User: The target is a MarR family DNA-binding transcriptional regulator from Pseudarcicella hirudinis, possibly a single domain of it: MTEDLKQKLMEFKSHRNKLMGRLLNKSYRYMSELANEYLSSLGYDGFKVGHLILLVNLDLDGTTNNELAKRANVTKQAMSKMVKELVEYGFIETAKHPKDARATIVTLTQAGGQFILDWKGCSLYIDKKIGEILGQEKLSVLKDILEELVTEVEAQGNNRPKFANDMQMVVKGNS

The starting binder is a nanobody, numbered sequentially along its chain: QVQLVESGGGLVQPGRSLRLSCAASGYSSIIMVAAWYRQAPGKQRELVASILNPVRIDYADSVKGRFTISRDNGKNTVYLQMNSLKPEDTAVYYCNVAAKAYWGQGTQVTVSS

Predicted starting complex, target first:
């Protein structure tokens, strides 16, 4: 590695704390820790909070693996791994699609439904803890700004520029 | 592959106790959802006890106060403590993990004089 490249890398690292991707990733990690704390208090020790993204995107009638991956914005392989782990927890089950043998339908079990109900207060717990840090007004503004960003990006759909990943340092959701 | 092995069954006199164990091997996750079912000769399989977490435990009315389900995730094992056994508890007991996804082979419990 050249000395010029080393110097440029050191300058990047010194300003890294204000990068939006880094701030959002650290904030998400903190929120994941709060979710783990909440779920542990309900007796769900060992549940991987990063797998909640599957459950929140699952229709009560069932959802295909491919549609779940699309909704969660993860690869089909990543979603398949989450499905296998949640089947082992007993929160979901799978079946072949009746009209498309290439498709797998994921459905919620009774235990999975009860887990979602027990988890329902998790977002309120997270909001409470973050509100204690920022105050309710700042928290409300933060949520409004994030909602606007997500809504505008989703409205762009297939029209947005296609980048492999806008963040070079892809930070995986925790698993 | 996942294998569930039940143990602890046998022949006992009324009023005695047994502890059934269900050890999971080849299981890559922790045991979250677990249950014990039983089937007496000529009857349908019935739920005996289920556990989702320490505060969400369900028992059949016929065993409440006498049976206790538990799990030890350090050992990937599910237990059924059966106290004050009665002749009507005679059945094959089945371990179930992951909401009916995995079943053990069954262990016979016979309560008789």
């Amino acid at each position: 590695m050249t000395e010029d490249l080393k110097q440029k890398l050191m300058e990047f690292k010194s300003h890294r704390n204000k990068l939006m991707g880094r701030l959002l990733n650290k904030s998400y990690r903190y929120m994941s820790e709060l979710a783990n704390e909440y779920l542990s208090s309900l007796g769900y020790d060992g549940f991987k909070v990063g797998h909640l993204i599957l459950l929140v995107n699952l229709d009560l009638d069932g959802t295909t693996n491919n549609e779940l991956a699309k909704r969660a914005n993860v690869t089909k392989q990543a979603m398949s791994k989450m499905v296998k782990e949640l089947v082992e927890y007993g929160f979901i089950e799978t079946a072949k699609h009746p009209k498309d043998a290439r498709a797998t339908i994921v459905t919620l079990t009774q235990a999975g439904g009860q887990f979602i109900l027990d988890w329902k207060g998790c977002s309120l717990y997270i909001d409470k803890k973050i509100g204690e840090i920022l105050g309710q007004e700042k928290l409300s503004v933060l949520k409004d700004i994030l909602e606007e960003l997500v809504t505008e990006v989703e409205a762009q759909g297939n029209n947005r520029p296609k980048f492999a990943n806008d963040m070079q340092m892809v930070v995986k959701g925790n698993s | 592959q996942v294998q569930l092995v039940e143990s602890g069954g046998g022949l006992v006199q009324p009023g005695r106790s047994l502890r059934l164990s269900c050890a999971a091997s080849g299981y890559s996750s922790i045991i979250m959802v677990a249950a014990w079912y039983r089937q007496a000769p000529g009857k349908q399989r019935e739920l005996v006890a289920s556990i989702l977490n320490p505060v969400r435990i369900d028992y059949a009315d016929s065993v409440k106060g006498r049976f206790t389900i538990s799990r030890d995730n350090g050992k990937n094992t599910v237990y059924l403590q059966m106290n004050s056994l009665k002749p009507e508890d005679t059945a094959v007991y089945y371990c179930n993990v992951a909401a009916k996804a995995y079943w053990g082979q069954g262990t016979q419990v016979t309560v008789s004089s």

Where do they meet?

Reply: The site includes the target's stretch from Leu42 to Phe47, a helix end and loop from Glu88 to Phe91, and a helix bearing Ala111, Gln114 and Asp118. The nanobody's CDR1 mainly covers the region around Glu88, CDR2 reaches Tyr44 and Asp118, and CDR3 adds light packing. All structures and binding effects here are computed, and none comes from an experiment. Each candidate is compared with the parent, the best design so far.

User: What does I30W + V33I do in CDR1?

Reply: It ranks lower. In the parent, binder Ile30 rests on target Gly46, while Val33 packs on target Gly90, Phe91 and Ala111 and makes a backbone hydrogen bond with Tyr89. Both replacements are larger, so crowding is plausible, but the candidate has no reliable pose and neither can be singled out.

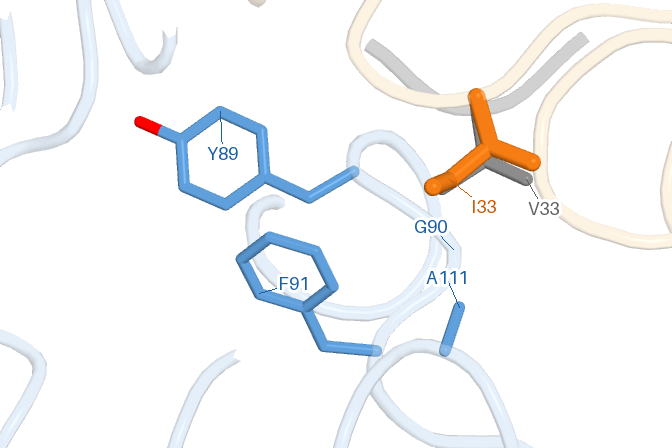
V33I is shown near target Tyr89, Gly90, Phe91 and Ala111, with the old side chain gray, the new one orange and target residues blue. In every panel, a dashed line is a polar contact in that particular model; the text counts only contacts that most of the models share.

User: And A98M, in CDR3?

Reply: This is predicted to bind worse. Binder Ala98 sits against target Glu88, and methionine may be too long for that spot, though the modelled pose is too uncertain to confirm it.

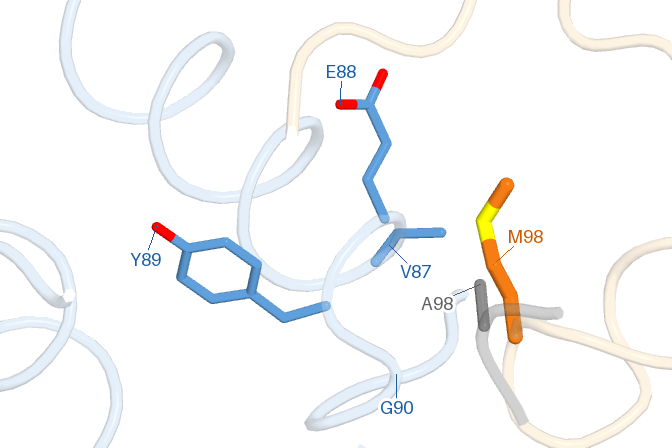
A98M is shown beside target Val87, Glu88, Tyr89 and Gly90.

User: How does S28N + V33A fare?

Reply: The pair ranks below the parent. Binder Ser28 hydrogen-bonds to target Glu88, and asparagine changes the reach of that donor. Alanine offers less surface than Val33 to target Gly90, Phe91 and Ala111. Either could matter, and no dependable pose emerges to decide between them.

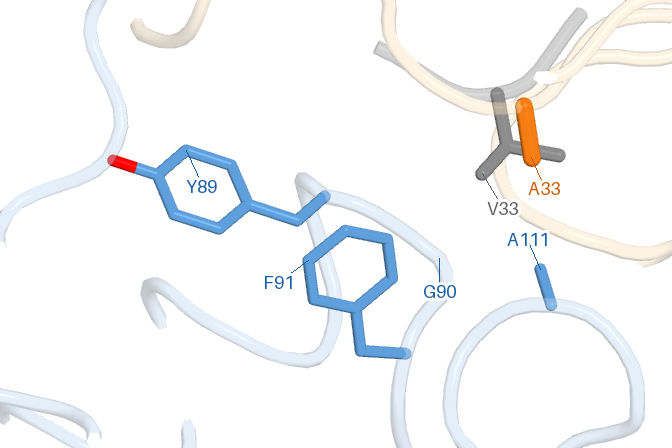
V33A is shown with target Tyr89, Gly90, Phe91 and Ala111.

User: What about Y27L + Y102K?

Reply: Together they are predicted to destabilize the complex. Binder Tyr27 packs on target Glu88 and hydrogen-bonds to its backbone, which a leucine side chain cannot do. Tyr102, in CDR3, only grazes the same glutamate. The candidate cannot be placed with confidence, so the cause stays open.

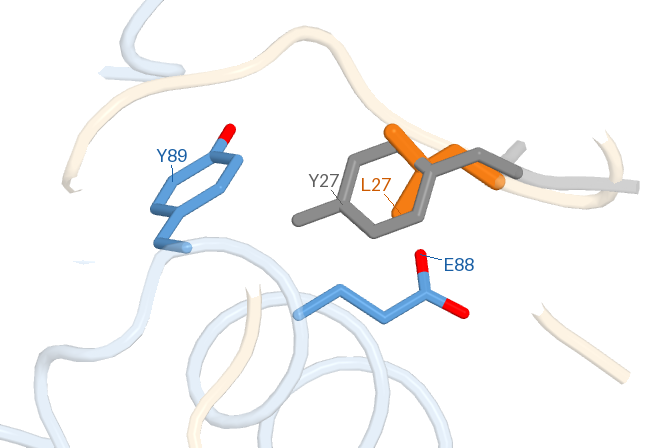
Y27L is shown next to target Glu88 and Tyr89.

User: What happens with R56Y in CDR2?

Reply: Predicted binding is worse. Binder Arg56 lies along target Gln114 and Asp118, forming a salt bridge with the aspartate. Neutral tyrosine gives up that charge pairing, and no trustworthy pose shows what it offers instead in this parent.

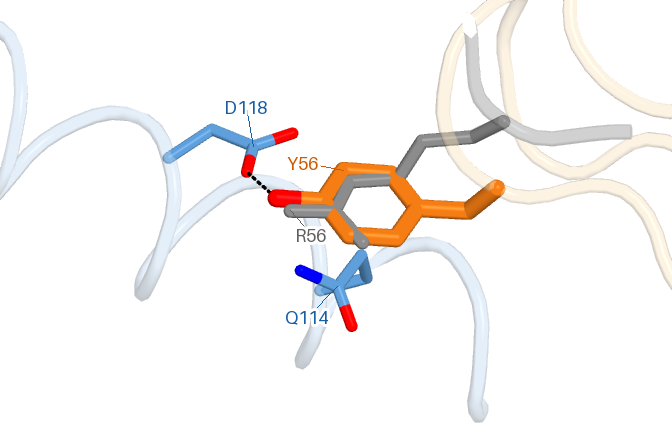
R56Y is shown facing target Gln114 and Asp118.

User: And L52E?

Reply: It ranks lower. Binder Leu52 packs against target Tyr44, Phe91 and Gln114. A carboxylate is costly to bury beside aromatic rings, which is a likely reason, although the new pose is unresolved.

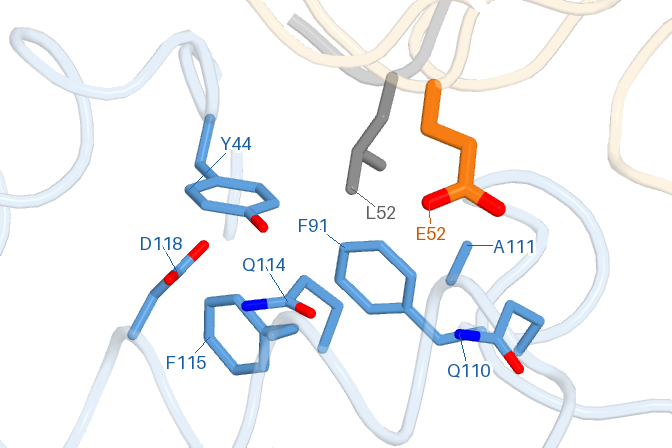
L52E is shown among target Tyr44, Phe91, Ala111, Gln114 and Asp118.

User: How about combining S28N + R56Y?

Reply: That candidate is also predicted to bind worse, with no convincing pose. It alters the binder's hydrogen-bond donor to target Glu88 and removes the salt bridge to target Asp118. R56Y already lowers the rank alone, so this says little about Asn28.

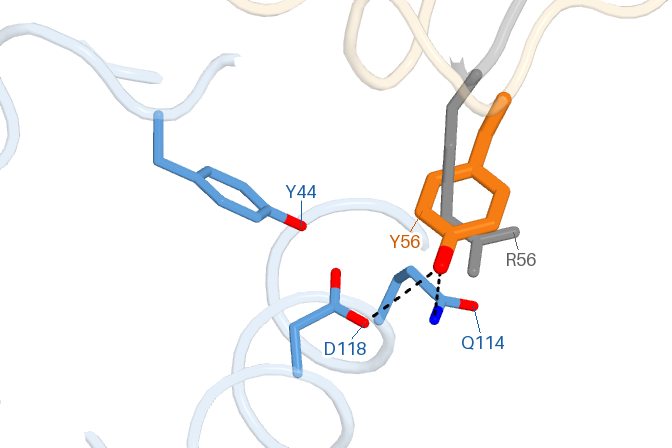
R56Y is shown with target Tyr44, Gln114 and Asp118.

User: What does S28Q do?

Reply: The ranking is essentially unchanged, and the parent stays. Binder Ser28's side-chain hydrogen bond to target Glu88 gives way to one from the backbone of Gln28, while binder Ala99 loses its packing on target Thr109. Keeping some bond to the glutamate may be enough here.

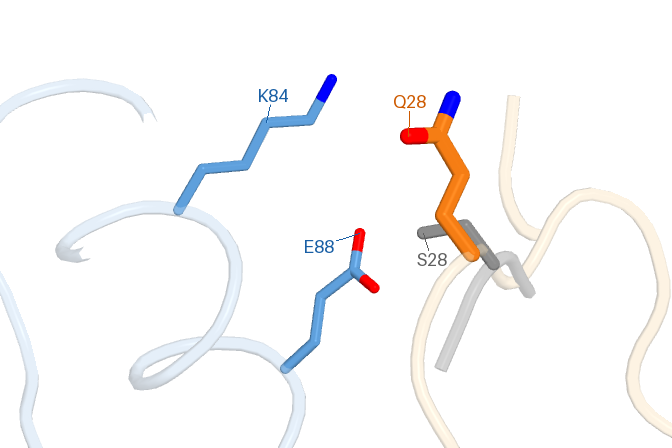
S28Q is shown near target Lys84 and Glu88.

User: What about Y27A + M32F?

Reply: This ranks higher and becomes the parent. Binder Ala27 hardly reaches target Glu88, giving up the tyrosine's packing and hydrogen bond. Phe32 keeps methionine's contacts with target Tyr44, Phe47, Tyr89 and Phe91, and adds packing on Asp45 and a backbone hydrogen bond with Tyr89. A rigid ring plausibly suits this aromatic pocket, though the gain belongs to the pair, since neither substitution is tried alone.

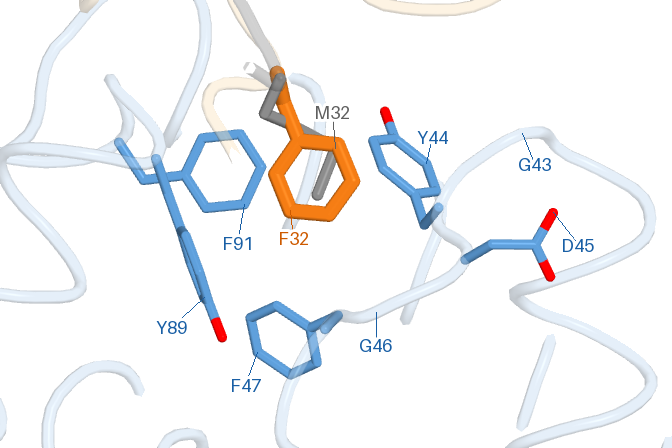
M32F is shown among target Tyr44, Asp45, Phe47, Tyr89 and Phe91.

User: How does S28K fare on that parent?

Reply: It is predicted to destabilize the complex. Binder Ser28 now bonds to target Glu88 through both backbone and side chain, whereas Lys28 keeps only the backbone bond. Binder Ile30 also loses contact with target Gly46. Despite the opposite charges, no salt bridge appears, suggesting that the short hydroxyl is better placed.

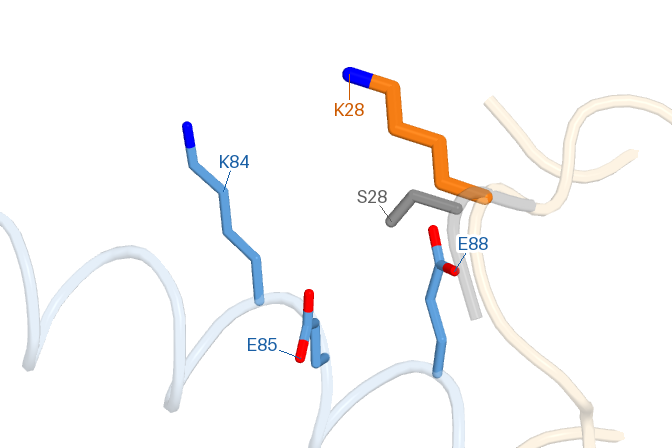
S28K is shown beside target Lys84, Glu85 and Glu88.

User: And I30V + N53R?

Reply: They rank lower. Valine shortens the binder side chain that touches target Gly46. Arginine replaces binder Asn53, which packs on target Leu42 and Gly43 and hydrogen-bonds to Tyr44. It may be too bulky so near the target's backbone, but the pose is uncertain and the two effects cannot be separated.

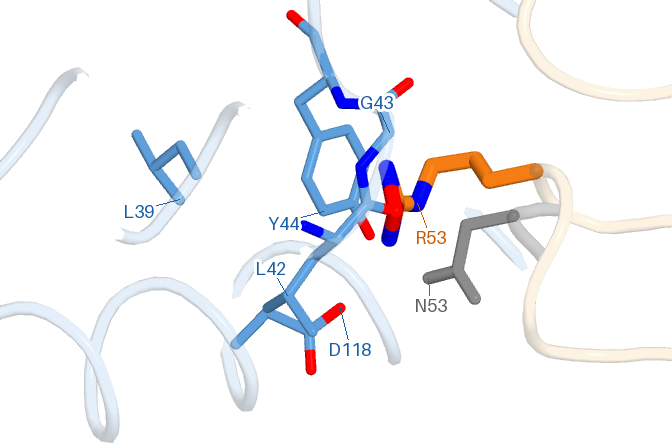
N53R is shown near target Leu42, Gly43 and Tyr44.

User: What does P54K + R56Y do?

Reply: It is predicted to bind better, and both substitutions carry forward. Binder Lys54 packs on target Leu42 and Gly43, which proline only brushed, and binder Val55 gains contact with Leu42. Tyr56 trades the salt bridge for hydrogen bonds to target Gln114 and Asp118, still packing on both. Meanwhile, binder Val33 loses its backbone bond with target Tyr89, and Leu52 leaves target Tyr44 and Phe91.

R56Y ranks lower in the starting design, so its effect seems to depend on context. Removing proline may let CDR2 settle differently, but CDR1 has changed too.

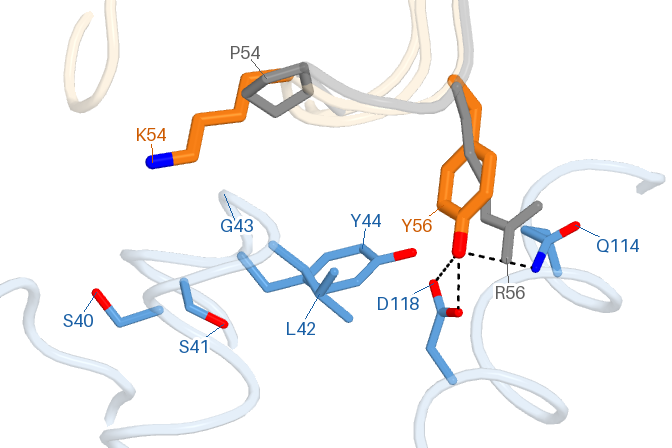
P54K and R56Y are shown with target Leu42, Gly43, Gln114 and Asp118.

User: What about S29H + K54V?

Reply: The candidate falls to a lower rank. Binder Ser29 packs on target Glu85, Glu88 and Tyr89 and bonds to Glu88 through backbone and side chain, while His29 scarcely touches it. Val54 only skims target Ser41, Leu42 and Gly43, losing lysine's packing. Binder Phe32 also loses its backbone bond with target Tyr89. Both loops lose contacts, so either substitution could be responsible.

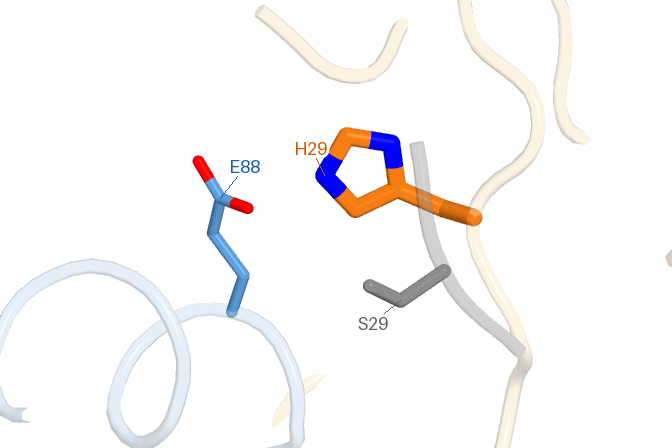
S29H is shown near target Glu88, with the old binder laid onto the new pose.

User: And F32K?

Reply: Predicted binding is far worse. Binder Phe32 lies against target residues Tyr44 through Phe47, plus Tyr89 and Phe91. Lysine removes the ring and would bring a charge into largely aromatic surroundings. No credible pose remains, but as a lone substitution it points clearly to this position's importance.

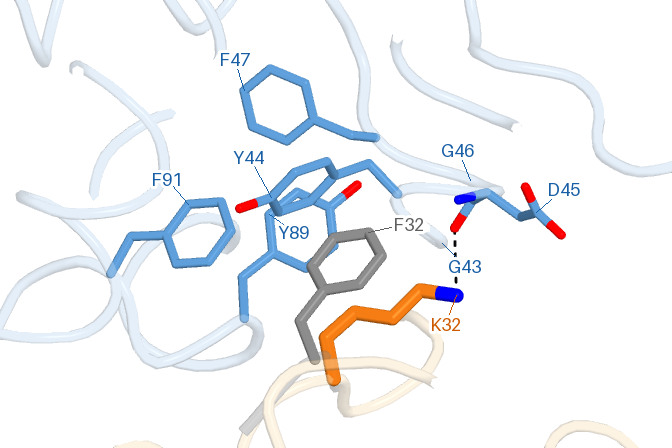
F32K is shown among target Tyr44, Phe47, Tyr89 and Phe91.

User: How does I31Q + L52Y do?

Reply: It ranks far lower. Binder Ile31 has only marginal contact with target Glu88 and Tyr89, while Leu52 packs on target Ala111 and Gln114. Tyrosine might crowd that helix, or glutamine might unsettle CDR1, but the prediction gives no firm arrangement to check.

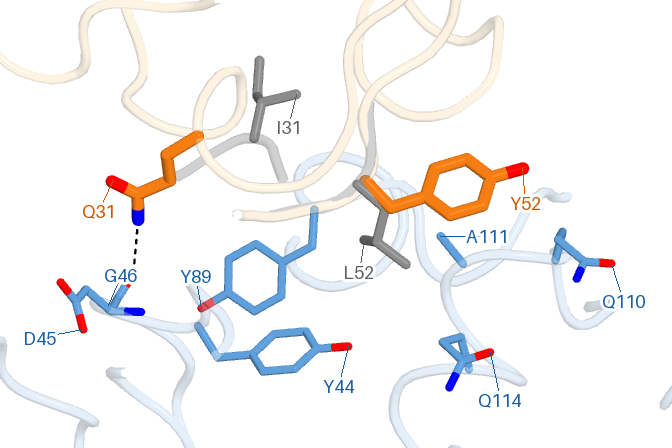
I31Q and L52Y are shown with target Tyr44, Tyr89, Ala111 and Gln114.

User: What about V33L + L52A?

Reply: This is predicted to destabilize the complex greatly. Binder Val33 covers target Gly90, Phe91 and Ala111, and Leu52 meets the same alanine and Gln114. Enlarging one while shrinking the other apparently fails to preserve their fit, although the new contacts cannot be reliably modelled.

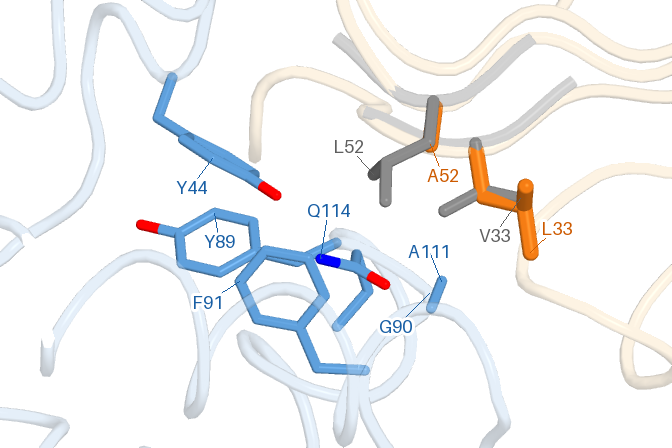
V33L and L52A are shown near target Gly90, Phe91, Ala111 and Gln114.

User: And N53G?

Reply: It ranks far higher and becomes the parent. Binder Asn53 packs on target Leu42, Gly43 and Tyr44, hydrogen-bonding to Tyr44 and the Leu42 backbone. Gly53 makes only glancing contact, and binder Lys54 loses its packing too. However, binder Leu52 regains target Tyr44, framework Asn73 gains a hydrogen bond to the backbone of target Asp45, and Lys54 makes a backbone bond with target Leu42.

Glycine's small size and flexibility may let the loop seat better. Asparagine's hydrogen bonds evidently do not make it the best choice here.

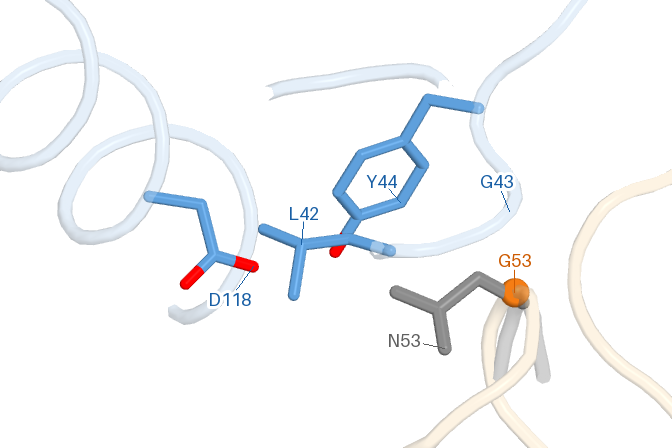
N53G is shown beside target Leu42, Gly43, Tyr44 and Asp118.

User: Which design is best overall?

Reply: The one carrying Y27A + M32F + N53G + P54K + R56Y, which ranks far above the start and has a confidently predicted interface: QVQLVESGGGLVQPGRSLRLSCAASGASSIIFVAAWYRQAPGKQRELVASILGKVYIDYADSVKGRFTISRDNGKNTVYLQMNSLKPEDTAVYYCNVAAKAYWGQGTQVTVSS

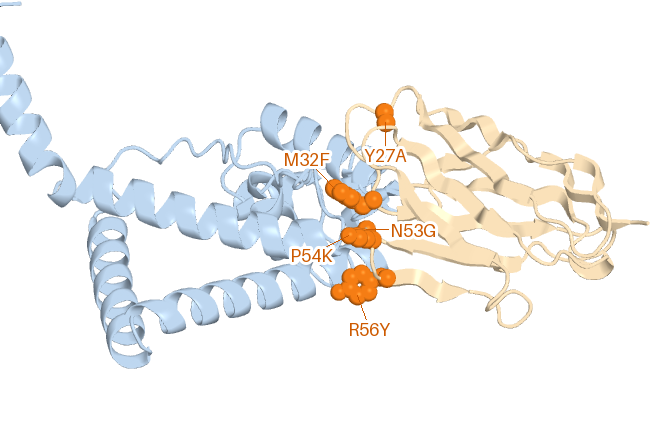
The final complex is shown with the target pale blue, the binder pale orange and side chains that differ from the start as orange spheres.

User: What does this target want from a binder?

Reply: The predictions favor an aromatic side chain at binder position 32, set among target Tyr44, Phe47, Tyr89 and Phe91. Beside it, they favor small hydrogen-bonding serines at 28 and 29 for target Glu88, although glutamine at 28 is tolerated in the starting design. Medium-sized hydrophobic residues, Val33 and Leu52, cover target Ala111 and its neighbors, while a small Ala98 rests on Glu88.

In CDR2, the preferred combination is glycine at 53, Lys54 with its backbone bonded to target Leu42, and Tyr56 hydrogen-bonding to target Gln114 and Asp118. That tyrosine is supported only alongside the other retained substitutions.

The predictions argue against lysine at 28 or 32, glutamate at 52 and methionine at 98. Resizing 33 or 52, or adding bulk at 29 or 53, also looks unfavorable, though that evidence comes from paired substitutions.